Engineer: The target is an HDIG domain-containing metalloprotein from Eubacteriales: MTVEKKLFHVIDDHLLHEKHPSAYLNEISVLPKFEKYPFNMLLDLKKTEQDPFHHPEGDVWNHTMLVIDEAAKRKMESVNPKVFMWAALLHDIGKPAATKLRRGK

The starting antibody Fv is: VH: EVQLVESGGGLVQPGGSLRLSCAASGFTFSDYDMVWVRQAPGKGLEWVAFINMDGRYIYYADTMKGRFTISRDNSKNTLYLQMNSLRAEDTAVYYCTRSILSTGLLDVWGQGTLVTVSS VL: DIQMTQSPSSLSASVGDRVTITCSASSSVVPVYWYQQKPGKSPKPWIYRTSNLYSGVPSRFSGSGSGTDFTLTISSLQPEDFATYYCQHTFAYDYTFGQGTKVEIK

Computed backbone of the complex, before any changes:
Amino acid sequence: MTVEKKLFHVIDDHLLHEKHPSAYLNEISVLPKFEKYPFNMLLDLKKTEQDPFHHPEGDVWNHTMLVIDEAAKRKMESVNPKVFMWAALLHDIGKPAATKLRRGK
Amino acid sequence: EVQLVESGGGLVQPGGSLRLSCAASGFTFSDYDMVWVRQAPGKGLEWVAFINMDGRYIYYADTMKGRFTISRDNSKNTLYLQMNSLRAEDTAVYYCTRSILSTGLLDVWGQGTLVTVSS
Amino acid sequence: DIQMTQSPSSLSASVGDRVTITCSASSSVVPVYWYQQKPGKSPKPWIYRTSNLYSGVPSRFSGSGSGTDFTLTISSLQPEDFATYYCQHTFAYDYTFGQGTKVEIK
């Protein structure tokens, strides 16, 4: 079993069963093992700025952490809570690339 | 009172099998991940196996590969460890303990059950 | 594949002494947990998330560290503190314990 597969499983557990899954993600995000593909794509969210007036939390990572904690309050209303929570975690995964294109204007 | 009580230990010959049980009470068993940890006489703690709260994810220490099977029955509040092909180095006190998902802490431990593998 | 190495393996100290136990990981870990075990008894949670005392643990105990190096400190050793202390980490469902540090009365 690869470390990446185990890490997917433990993230899935936290998303599905925690009230505040952001706590775990913030904790592991500083570990070297989280810097490998595909988890490095989530780390790229830390480098992506947002409008501070509408997003006082700063970068896209902090926004995503707020979104998954709000989603956790409502996950049992979903037909598939696992898909619901993973969608919340991944909703802005494309933003780092899209932001580079806009700034290159 | 939160409690874990192991049973099923005993004397067994090399190559034999034993099934350990851990009865849980005083808490919602299905809300916790469960872990087996063992301790050989005079030695340190060694992780054996993990099972998550709904039973979907199961992992073993490499030294137990293929010989031990962890399982749980949430309707009976019971954790199990099936041990096969036992060796002298498996002689230990076996503890069941619960893991708090949010912290990873092993916060409640049973009293342990002794497994002795001897000719 | 992370190993946890405790130092020292054992120590003798007098009541009132300041005692420091170290735990070194083979690569960066977060967080680290500590357990106390007395002879013939089950381990007890002692310190969680590196520095937080578990319920009922006396304030003379403290935990600290980051990266690869962590410590458990007893500011003024008491008779009830003679035990073996284990550090531990978990990552991606793997649990790893240090080999233990036995604290004995001099």
């Amino acid at each position: 079993m690869t470390v990446e597969k185990k890490l997917f499983h433990v993230i899935d557990d936290h998303l599905l069963h925690e009230k505040h899954p952001s706590a775990y993600l913030n904790e592991i995000s500083v570990l070297p093992k989280f810097e490998k593909y595909p988890f490095n794509m989530l780390l790229d969210l830390k480098k992506t700025e947002q409008d501070p007036f509408h997003h006082p939390e700063g970068d896209v990572w902090n926004h995503t952490m707020l979104v998954i904690d709000e989603a956790a309050k409502r996950k049992m209303e979903s037909v598939n809570p696992k898909v619901f929570m993973w969608a919340a975690l991944l909703h802005d995964i494309g933003k780092p690339a899209a932001t580079k294109l806009r700034r290159g204007k | 009172e939160v409690q874990l009580v192991e049973s099923g230990g005993g004397l067994v010959q090399p190559g034999g099998s034993l099934r350990l049980s851990c009865a849980a009470s005083g808490f919602t068993f299905s809300d916790y991940d469960m872990v087996w940890v063992r301790q050989a006489p005079g030695k340190g703690l060694e992780w054996v196996a993990f099972i998550n709260m709904d039973g979907r994810y199961i992992y073993y220490a490499d030294t137990m590969k293929g010989r031990f099977t962890i399982s749980r029955d949430n309707s009976k509040n019971t954790l199990y460890l099936q041990m096969n092909s036992l060796r002298a180095e498996d002689t230990a006190v076996y503890y069941c303990t619960r893991s708090i998902l949010s912290t990873g802490l092993l916060d409640v431990w049973g009293q342990g059950t002794l497994v002795t593998v001897s000719s | 594949d992370i190993q946890m190495t405790q130092s020292p393996s054992s120590l003798s100290a007098s009541v009132g002494d300041r005692v420091t136990i170290t735990c070194s990981a083979s690569s960066s870990v977060v967080p680290v947990y500590w357990y106390q075990q007395k002879p013939g008894k089950s381990p007890k949670p002692w310190i969680y998330r590196t520095s937080n005392l578990y319920s009922g643990v006396p304030s003379r105990f403290s935990g600290s560290g980051s990266g690869t190096d962590f410590t458990l400190t007893i500011s003024s050793l008491q008779p009830e503190d003679f035990a073996t202390y284990y550090c531990q980490h978990t990552f991606a469902y793997d649990y790893t314990f240090g080999q233990g540090t036995k604290v004995e009365i001099k």

Analyst: Every structure and every effect of a substitution here is computed, not measured.

Engineer: With each chain numbered sequentially, does light V30L with light P31N improve or worsen binding?

Analyst: It improves predicted binding, and the pair enters the baseline. In CDR-L1, Leu30 keeps valine's contact with target Leu31 and also reaches target Glu27. Asn31 hydrogen-bonds to that glutamate, where proline only rested against it. Either the longer side chain or the new donor could be responsible.

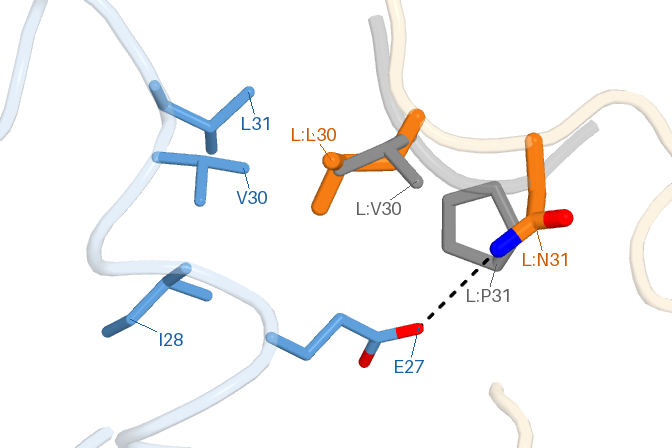
Light V30L and P31N, with old side chains gray, new ones orange, and target residues including Glu27 and Leu31 blue. Dashes in these pictures mark polar contacts in a single prediction; the text follows the consensus of the predictions, so the two can differ.

Engineer: Does heavy R56D help or hurt?

Analyst: It helps in the prediction and is carried forward. This CDR-H2 arginine forms salt bridges with target Asp12 and Asp13 but sits near target Lys82. Aspartate pairs with the lysine instead. Turning that repulsion into attraction seems to outweigh losing the old bridges and placing an acid near Asp13.

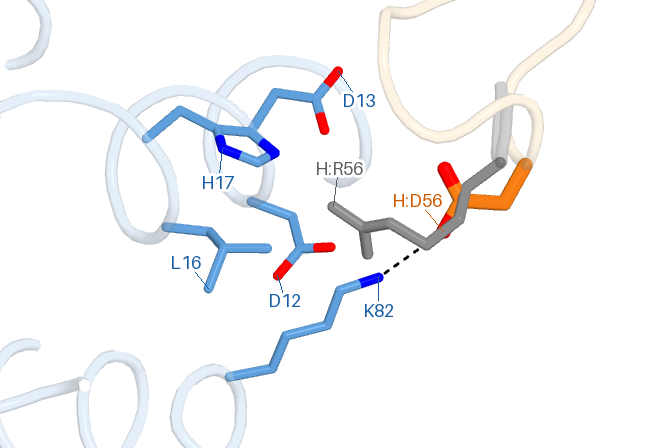
Heavy R56D with target Asp12, Asp13 and Lys82.

Engineer: How would you describe the impact of heavy N52Y?

Analyst: Strongly negative, by the prediction. Asn52 in CDR-H2 fits against target Asp13 and hydrogen-bonds to it. The tyrosine variant cannot be placed reliably, so crowding by the ring is only a guess.

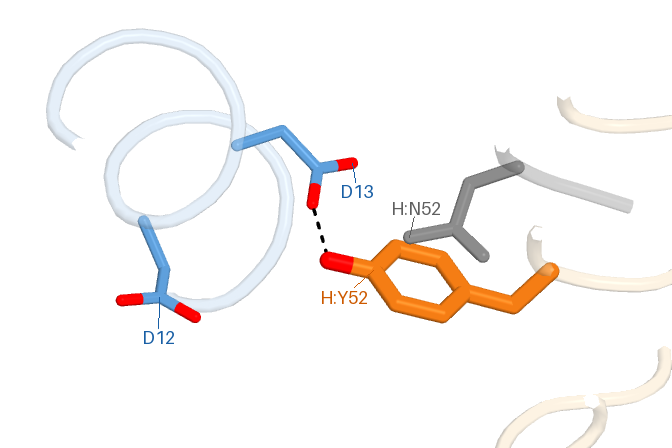
Heavy N52Y with target Asp12 and Asp13.

Engineer: Can you tell me whether light Y93V improves or worsens binding?

Analyst: It worsens modelled binding. This CDR-L3 tyrosine lies across target His9, Val10 and Asp13, with a hydrogen bond to Asp13. Valine touches only target Lys6, apparently lacking the reach and polar tip that suit this stretch of helix.

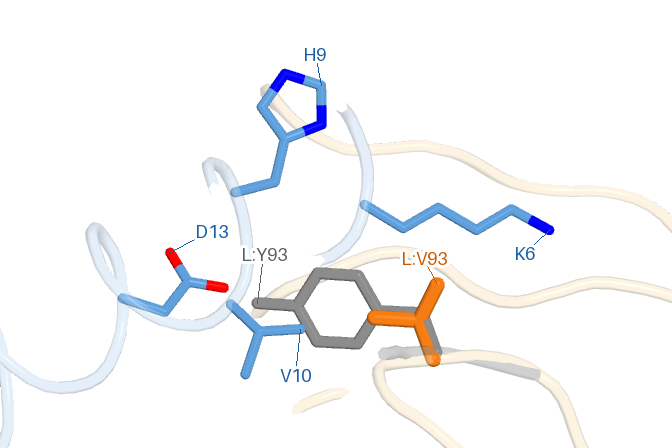
Light Y93V with target Lys6, His9, Val10 and Asp13.

Engineer: Does light F91D help or hurt?

Analyst: Neither, as predicted, so the baseline keeps Phe91. Its ring in CDR-L3 contacts target Leu31 and Lys33. Aspartate retains Leu31 and adds a backbone hydrogen bond with target Tyr24, while light Asp94 gains a salt bridge to Lys33. However, light Asn31 loses its hydrogen bond, and light Ala92 and Tyr93 lose some packing. These changes may cancel.

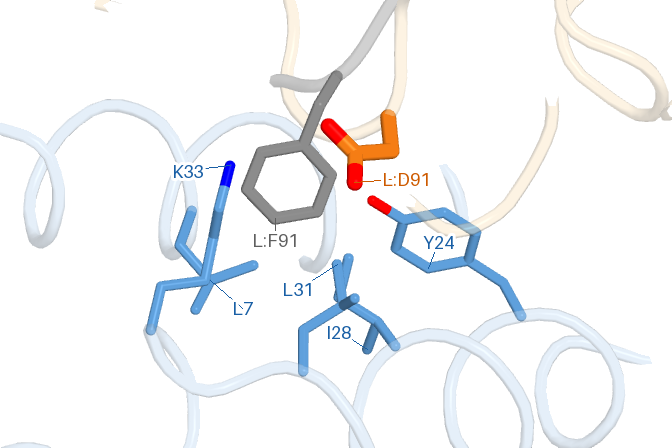
Light F91D with target Tyr24, Leu31 and Lys33.

Engineer: What is the impact of heavy Y59F?

Analyst: A large loss in predicted binding. Both rings at this CDR-H2 position rest on target Met1 and Lys6, but phenylalanine merely touches target His9, where tyrosine forms a hydrogen bond. Only the hydroxyl is removed, which suggests that bond matters.

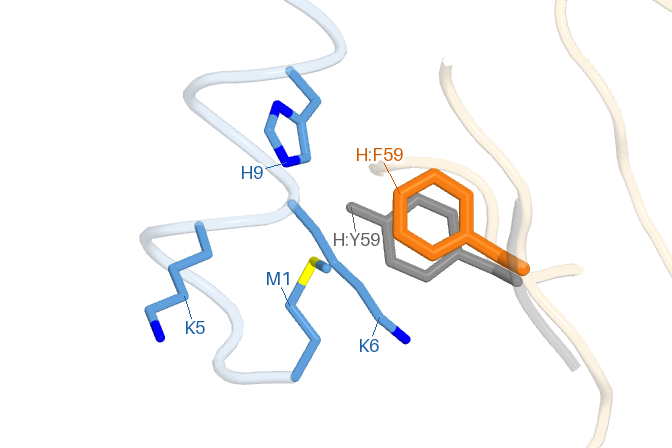
Heavy Y59F with target Met1, Lys6 and His9.

Engineer: Do heavy S102G and light Y93L together improve or worsen binding?

Analyst: They worsen computed binding greatly. Heavy 102, in CDR-H3, only grazes the target either way. Light Leu93 keeps target Val10 but gives up His9 and Asp13. Heavy Leu101 also leaves Asp13, and light Asn31 loses its bond to target Glu27. The missing tyrosine is a likely cause, though glycine's flexibility may contribute.

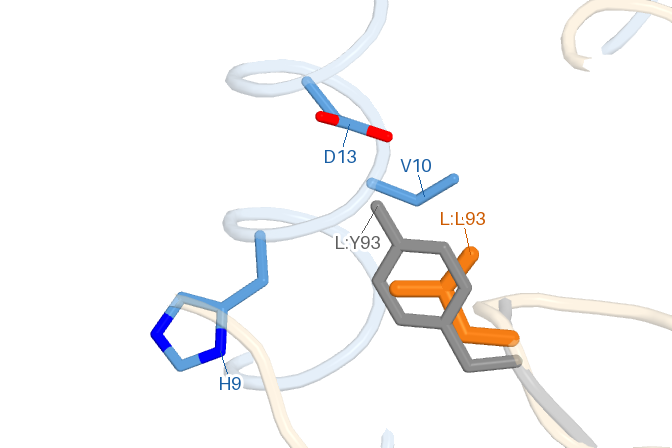
Light Y93L with target His9, Val10 and Asp13.

Engineer: Does light D94R help or hurt?

Analyst: It is predicted to hurt badly. Asp94 in CDR-L3 forms a salt bridge with target Lys6. Arginine would bring two positive charges together, but there is no dependable pose to confirm that explanation.

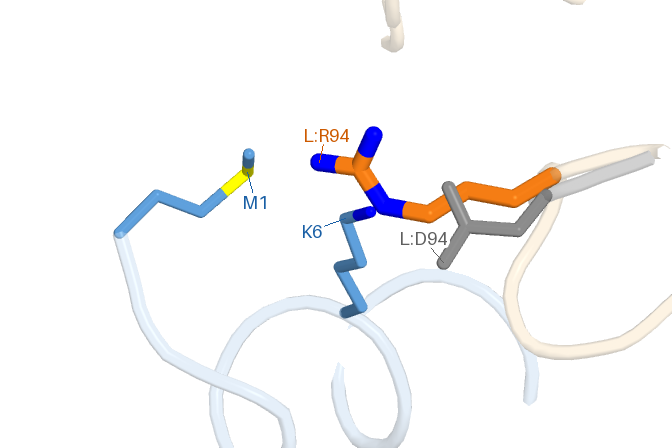
Light D94R laid onto the earlier design's pose, with target Met1 and Lys6.

Engineer: How would you describe heavy Y57E combined with heavy S102A?

Analyst: Very negative in the model. Tyr57 in CDR-H2 covers target His9, Asp12 and Asp13 and hydrogen-bonds to Asp12, while Ser102 is peripheral. Glutamate could be repelled by those aspartates, but the variant's placement is uncertain and neither substitution is isolated.

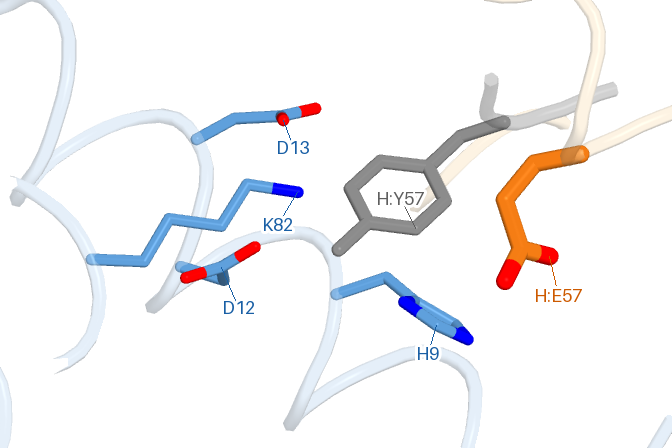
Heavy Y57E with target His9, Asp12 and Asp13.

Engineer: Does heavy N52H improve or worsen binding?

Analyst: It sharply worsens predicted binding. Histidine keeps both the packing and the hydrogen bond with target Asp13. Nearby, heavy Asp54 loses its bond to target His17, though it and heavy Asp56 also escape Asp13's like charge. The ring may displace the loop, but the contacts do not fully explain so large a drop.

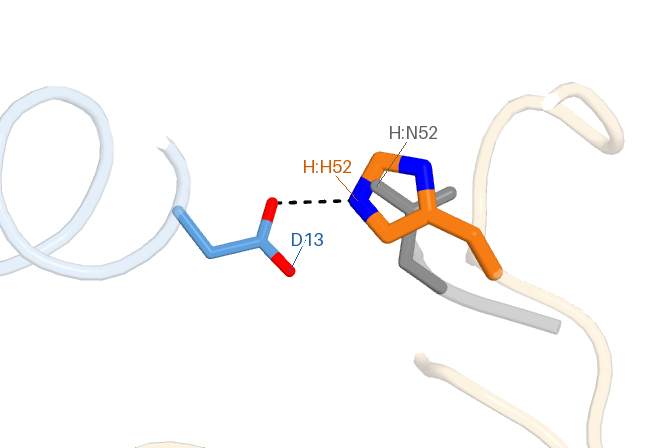
Heavy N52H with target Asp13.

Engineer: Does heavy L106I help or hurt?

Analyst: Neither is expected, and leucine stays. Neither isomer makes a lasting target contact from this CDR-H3 position, which probably explains the indifference.

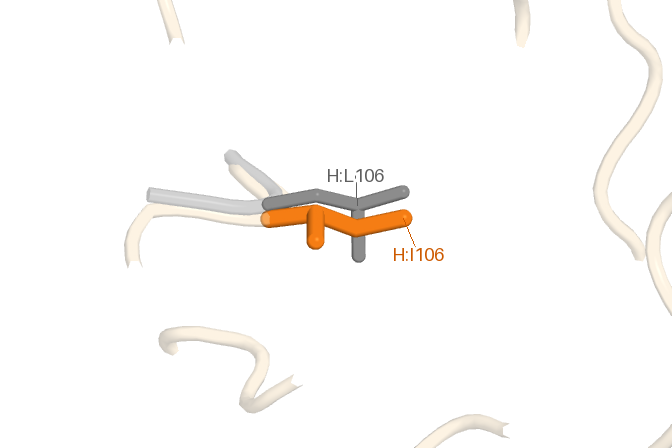
Heavy L106I, with no target residue close enough to draw.

Engineer: What impact do light R49I and light F91Y have together?

Analyst: A negative one, the prediction says. Isoleucine removes the CDR-L2 arginine's salt bridge to target Glu27 and offers no steady contact. Tyr91 keeps target Leu31 and Lys33 and adds Leu7. The cost could come from the lost charge, the branched isoleucine or the added hydroxyl; this trial cannot separate them.

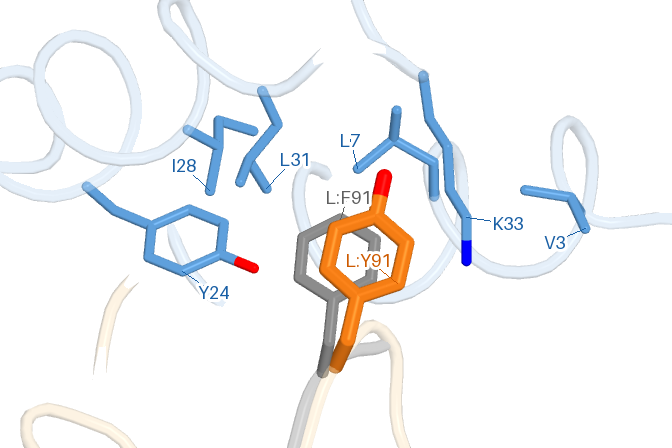
Light F91Y with target Leu7, Leu31 and Lys33.

Engineer: Does light L30T with light F91N improve or worsen binding?

Analyst: It makes modelled binding much worse. Thr30 still touches target Glu27, and Asn91 hydrogen-bonds to target Lys33 in place of the ring's packing, but both abandon target Leu31. The neutral F91D variant keeps that contact, so uncovering this hydrophobic residue is a plausible cause.

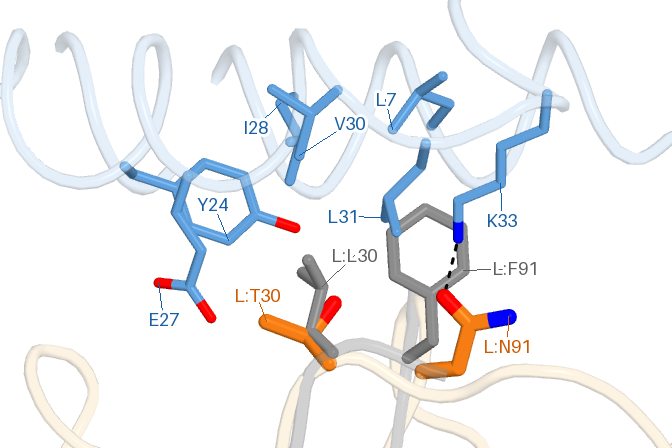
Light L30T and F91N with target Glu27, Leu31 and Lys33.

Engineer: Does heavy S102R help or hurt?

Analyst: Neither, by the calculation, so serine remains. Serine brushes target His14 and Glu18, and arginine only skims Glu18, forming no salt bridge. Light Asp94 loses its packing on target Lys6 at no evident cost.

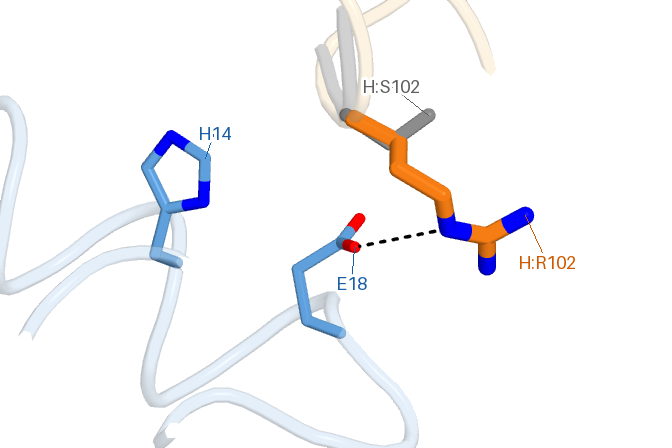
Heavy S102R with target His14 and Glu18.

Engineer: How would you describe the impact of heavy Y59H with light R49S?

Analyst: Predicted to be negligible, so the baseline stands. His59 preserves tyrosine's contacts with target Met1 and Lys6 and its hydrogen bond to His9, the bond phenylalanine lacks. Ser49 drops the salt bridge to target Glu27, while light Ala92 gains contact with target Leu7. That bridge looks dispensable, unless the other changes compensate.

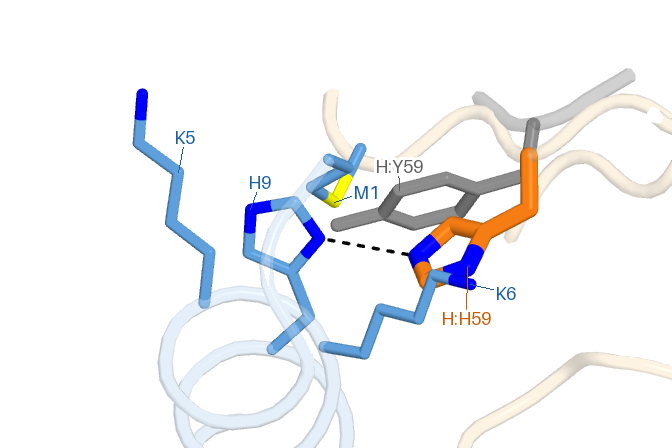
Heavy Y59H with target Met1, Lys6 and His9.

Engineer: Do light L30Y and light Y93L improve or worsen binding?

Analyst: They are predicted to worsen it severely. Tyr30 keeps target Glu27 but trades target Leu31 for target Val30. Leu93 again holds only target Val10, losing His9 and Asp13. Both losses echo earlier poor variants, so either could contribute.

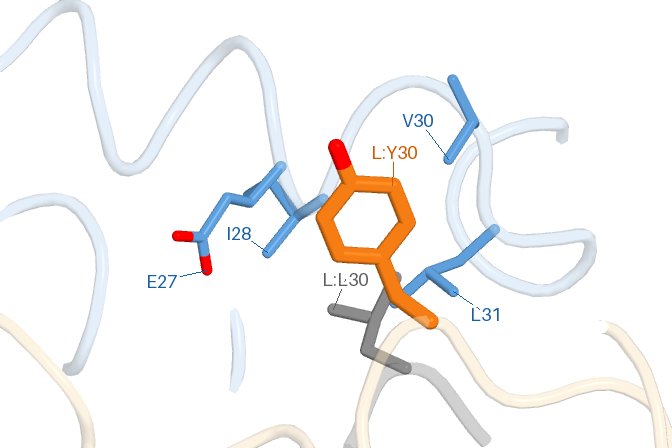
Light L30Y with target Glu27, Val30 and Leu31.

Engineer: Does heavy D54S with heavy Y57T help or hurt?

Analyst: It hurts a great deal in the model. Ser54 loses the hydrogen bond to target His17. Thr57 scarcely reaches target Asp13, giving up tyrosine's broad packing and its bond to Asp12. Heavy Asn52 also loses packing on Asp13. Together, the smaller side chains seem to loosen CDR-H2's hold on the helix.

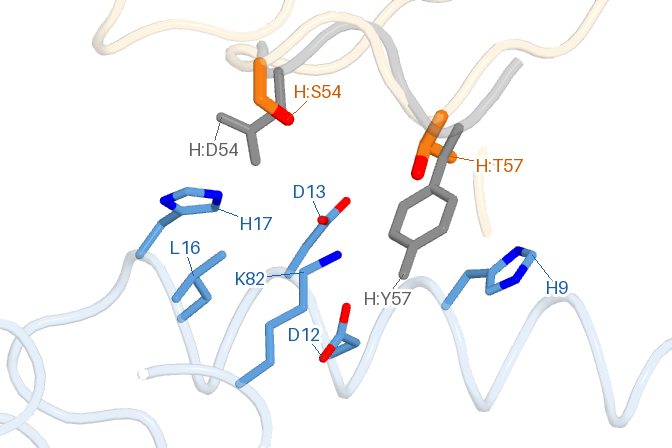
Heavy D54S and Y57T with target His9, Asp12, Asp13 and His17.

Engineer: What is the impact of light D94S?

Analyst: Negligible for predicted binding, and aspartate stays. Serine replaces the salt bridge to target Lys6 with a hydrogen bond, while light Tyr93 loses contact with target His9. Given the arginine result, this lysine appears to accept a neutral polar partner but not a positive one.

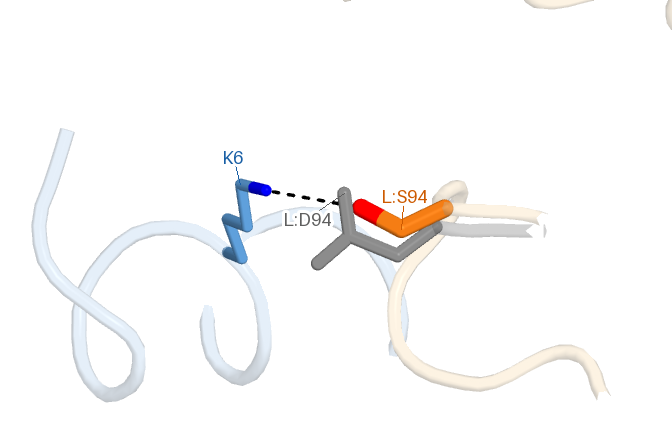
Light D94S with target Lys6.

Engineer: Which design is best overall?

Analyst: The one carrying light V30L, light P31N and heavy R56D. Its predicted binding is far better than the start's, with moderate confidence in the interface: VH: EVQLVESGGGLVQPGGSLRLSCAASGFTFSDYDMVWVRQAPGKGLEWVAFINMDGDYIYYADTMKGRFTISRDNSKNTLYLQMNSLRAEDTAVYYCTRSILSTGLLDVWGQGTLVTVSS VL: DIQMTQSPSSLSASVGDRVTITCSASSSVLNVYWYQQKPGKSPKPWIYRTSNLYSGVPSRFSGSGSGTDFTLTISSLQPEDFATYYCQHTFAYDYTFGQGTKVEIK

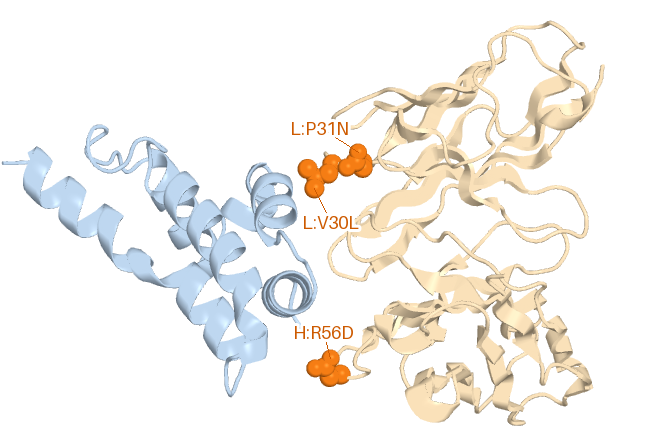
The final complex, with the target pale blue, the binder pale orange and side chains that differ from the start as orange spheres.

Engineer: What does this target want from a binder?

Analyst: The predictions favor rings that both pack and hydrogen-bond along target His9 to Asp13. That means tyrosine at light 93, tyrosine or perhaps histidine at heavy 59, and, judging from paired substitutions, tyrosine at heavy 57. Beside them, they favor a compact asparagine at heavy 52, aspartate at heavy 56 facing target Lys82, and possibly heavy Asp54 bonding to target His17.

Elsewhere, they favor light Leu30 and Asn31 together against target Glu27 and Leu31, and an acidic or small polar residue at light 94 for target Lys6. Heavy 102 and 106 look more tolerant. The predictions argue against rings at heavy 52, phenylalanine at heavy 59, aliphatic residues at light 93, positive charge at light 94, and leaving target Leu31 uncovered.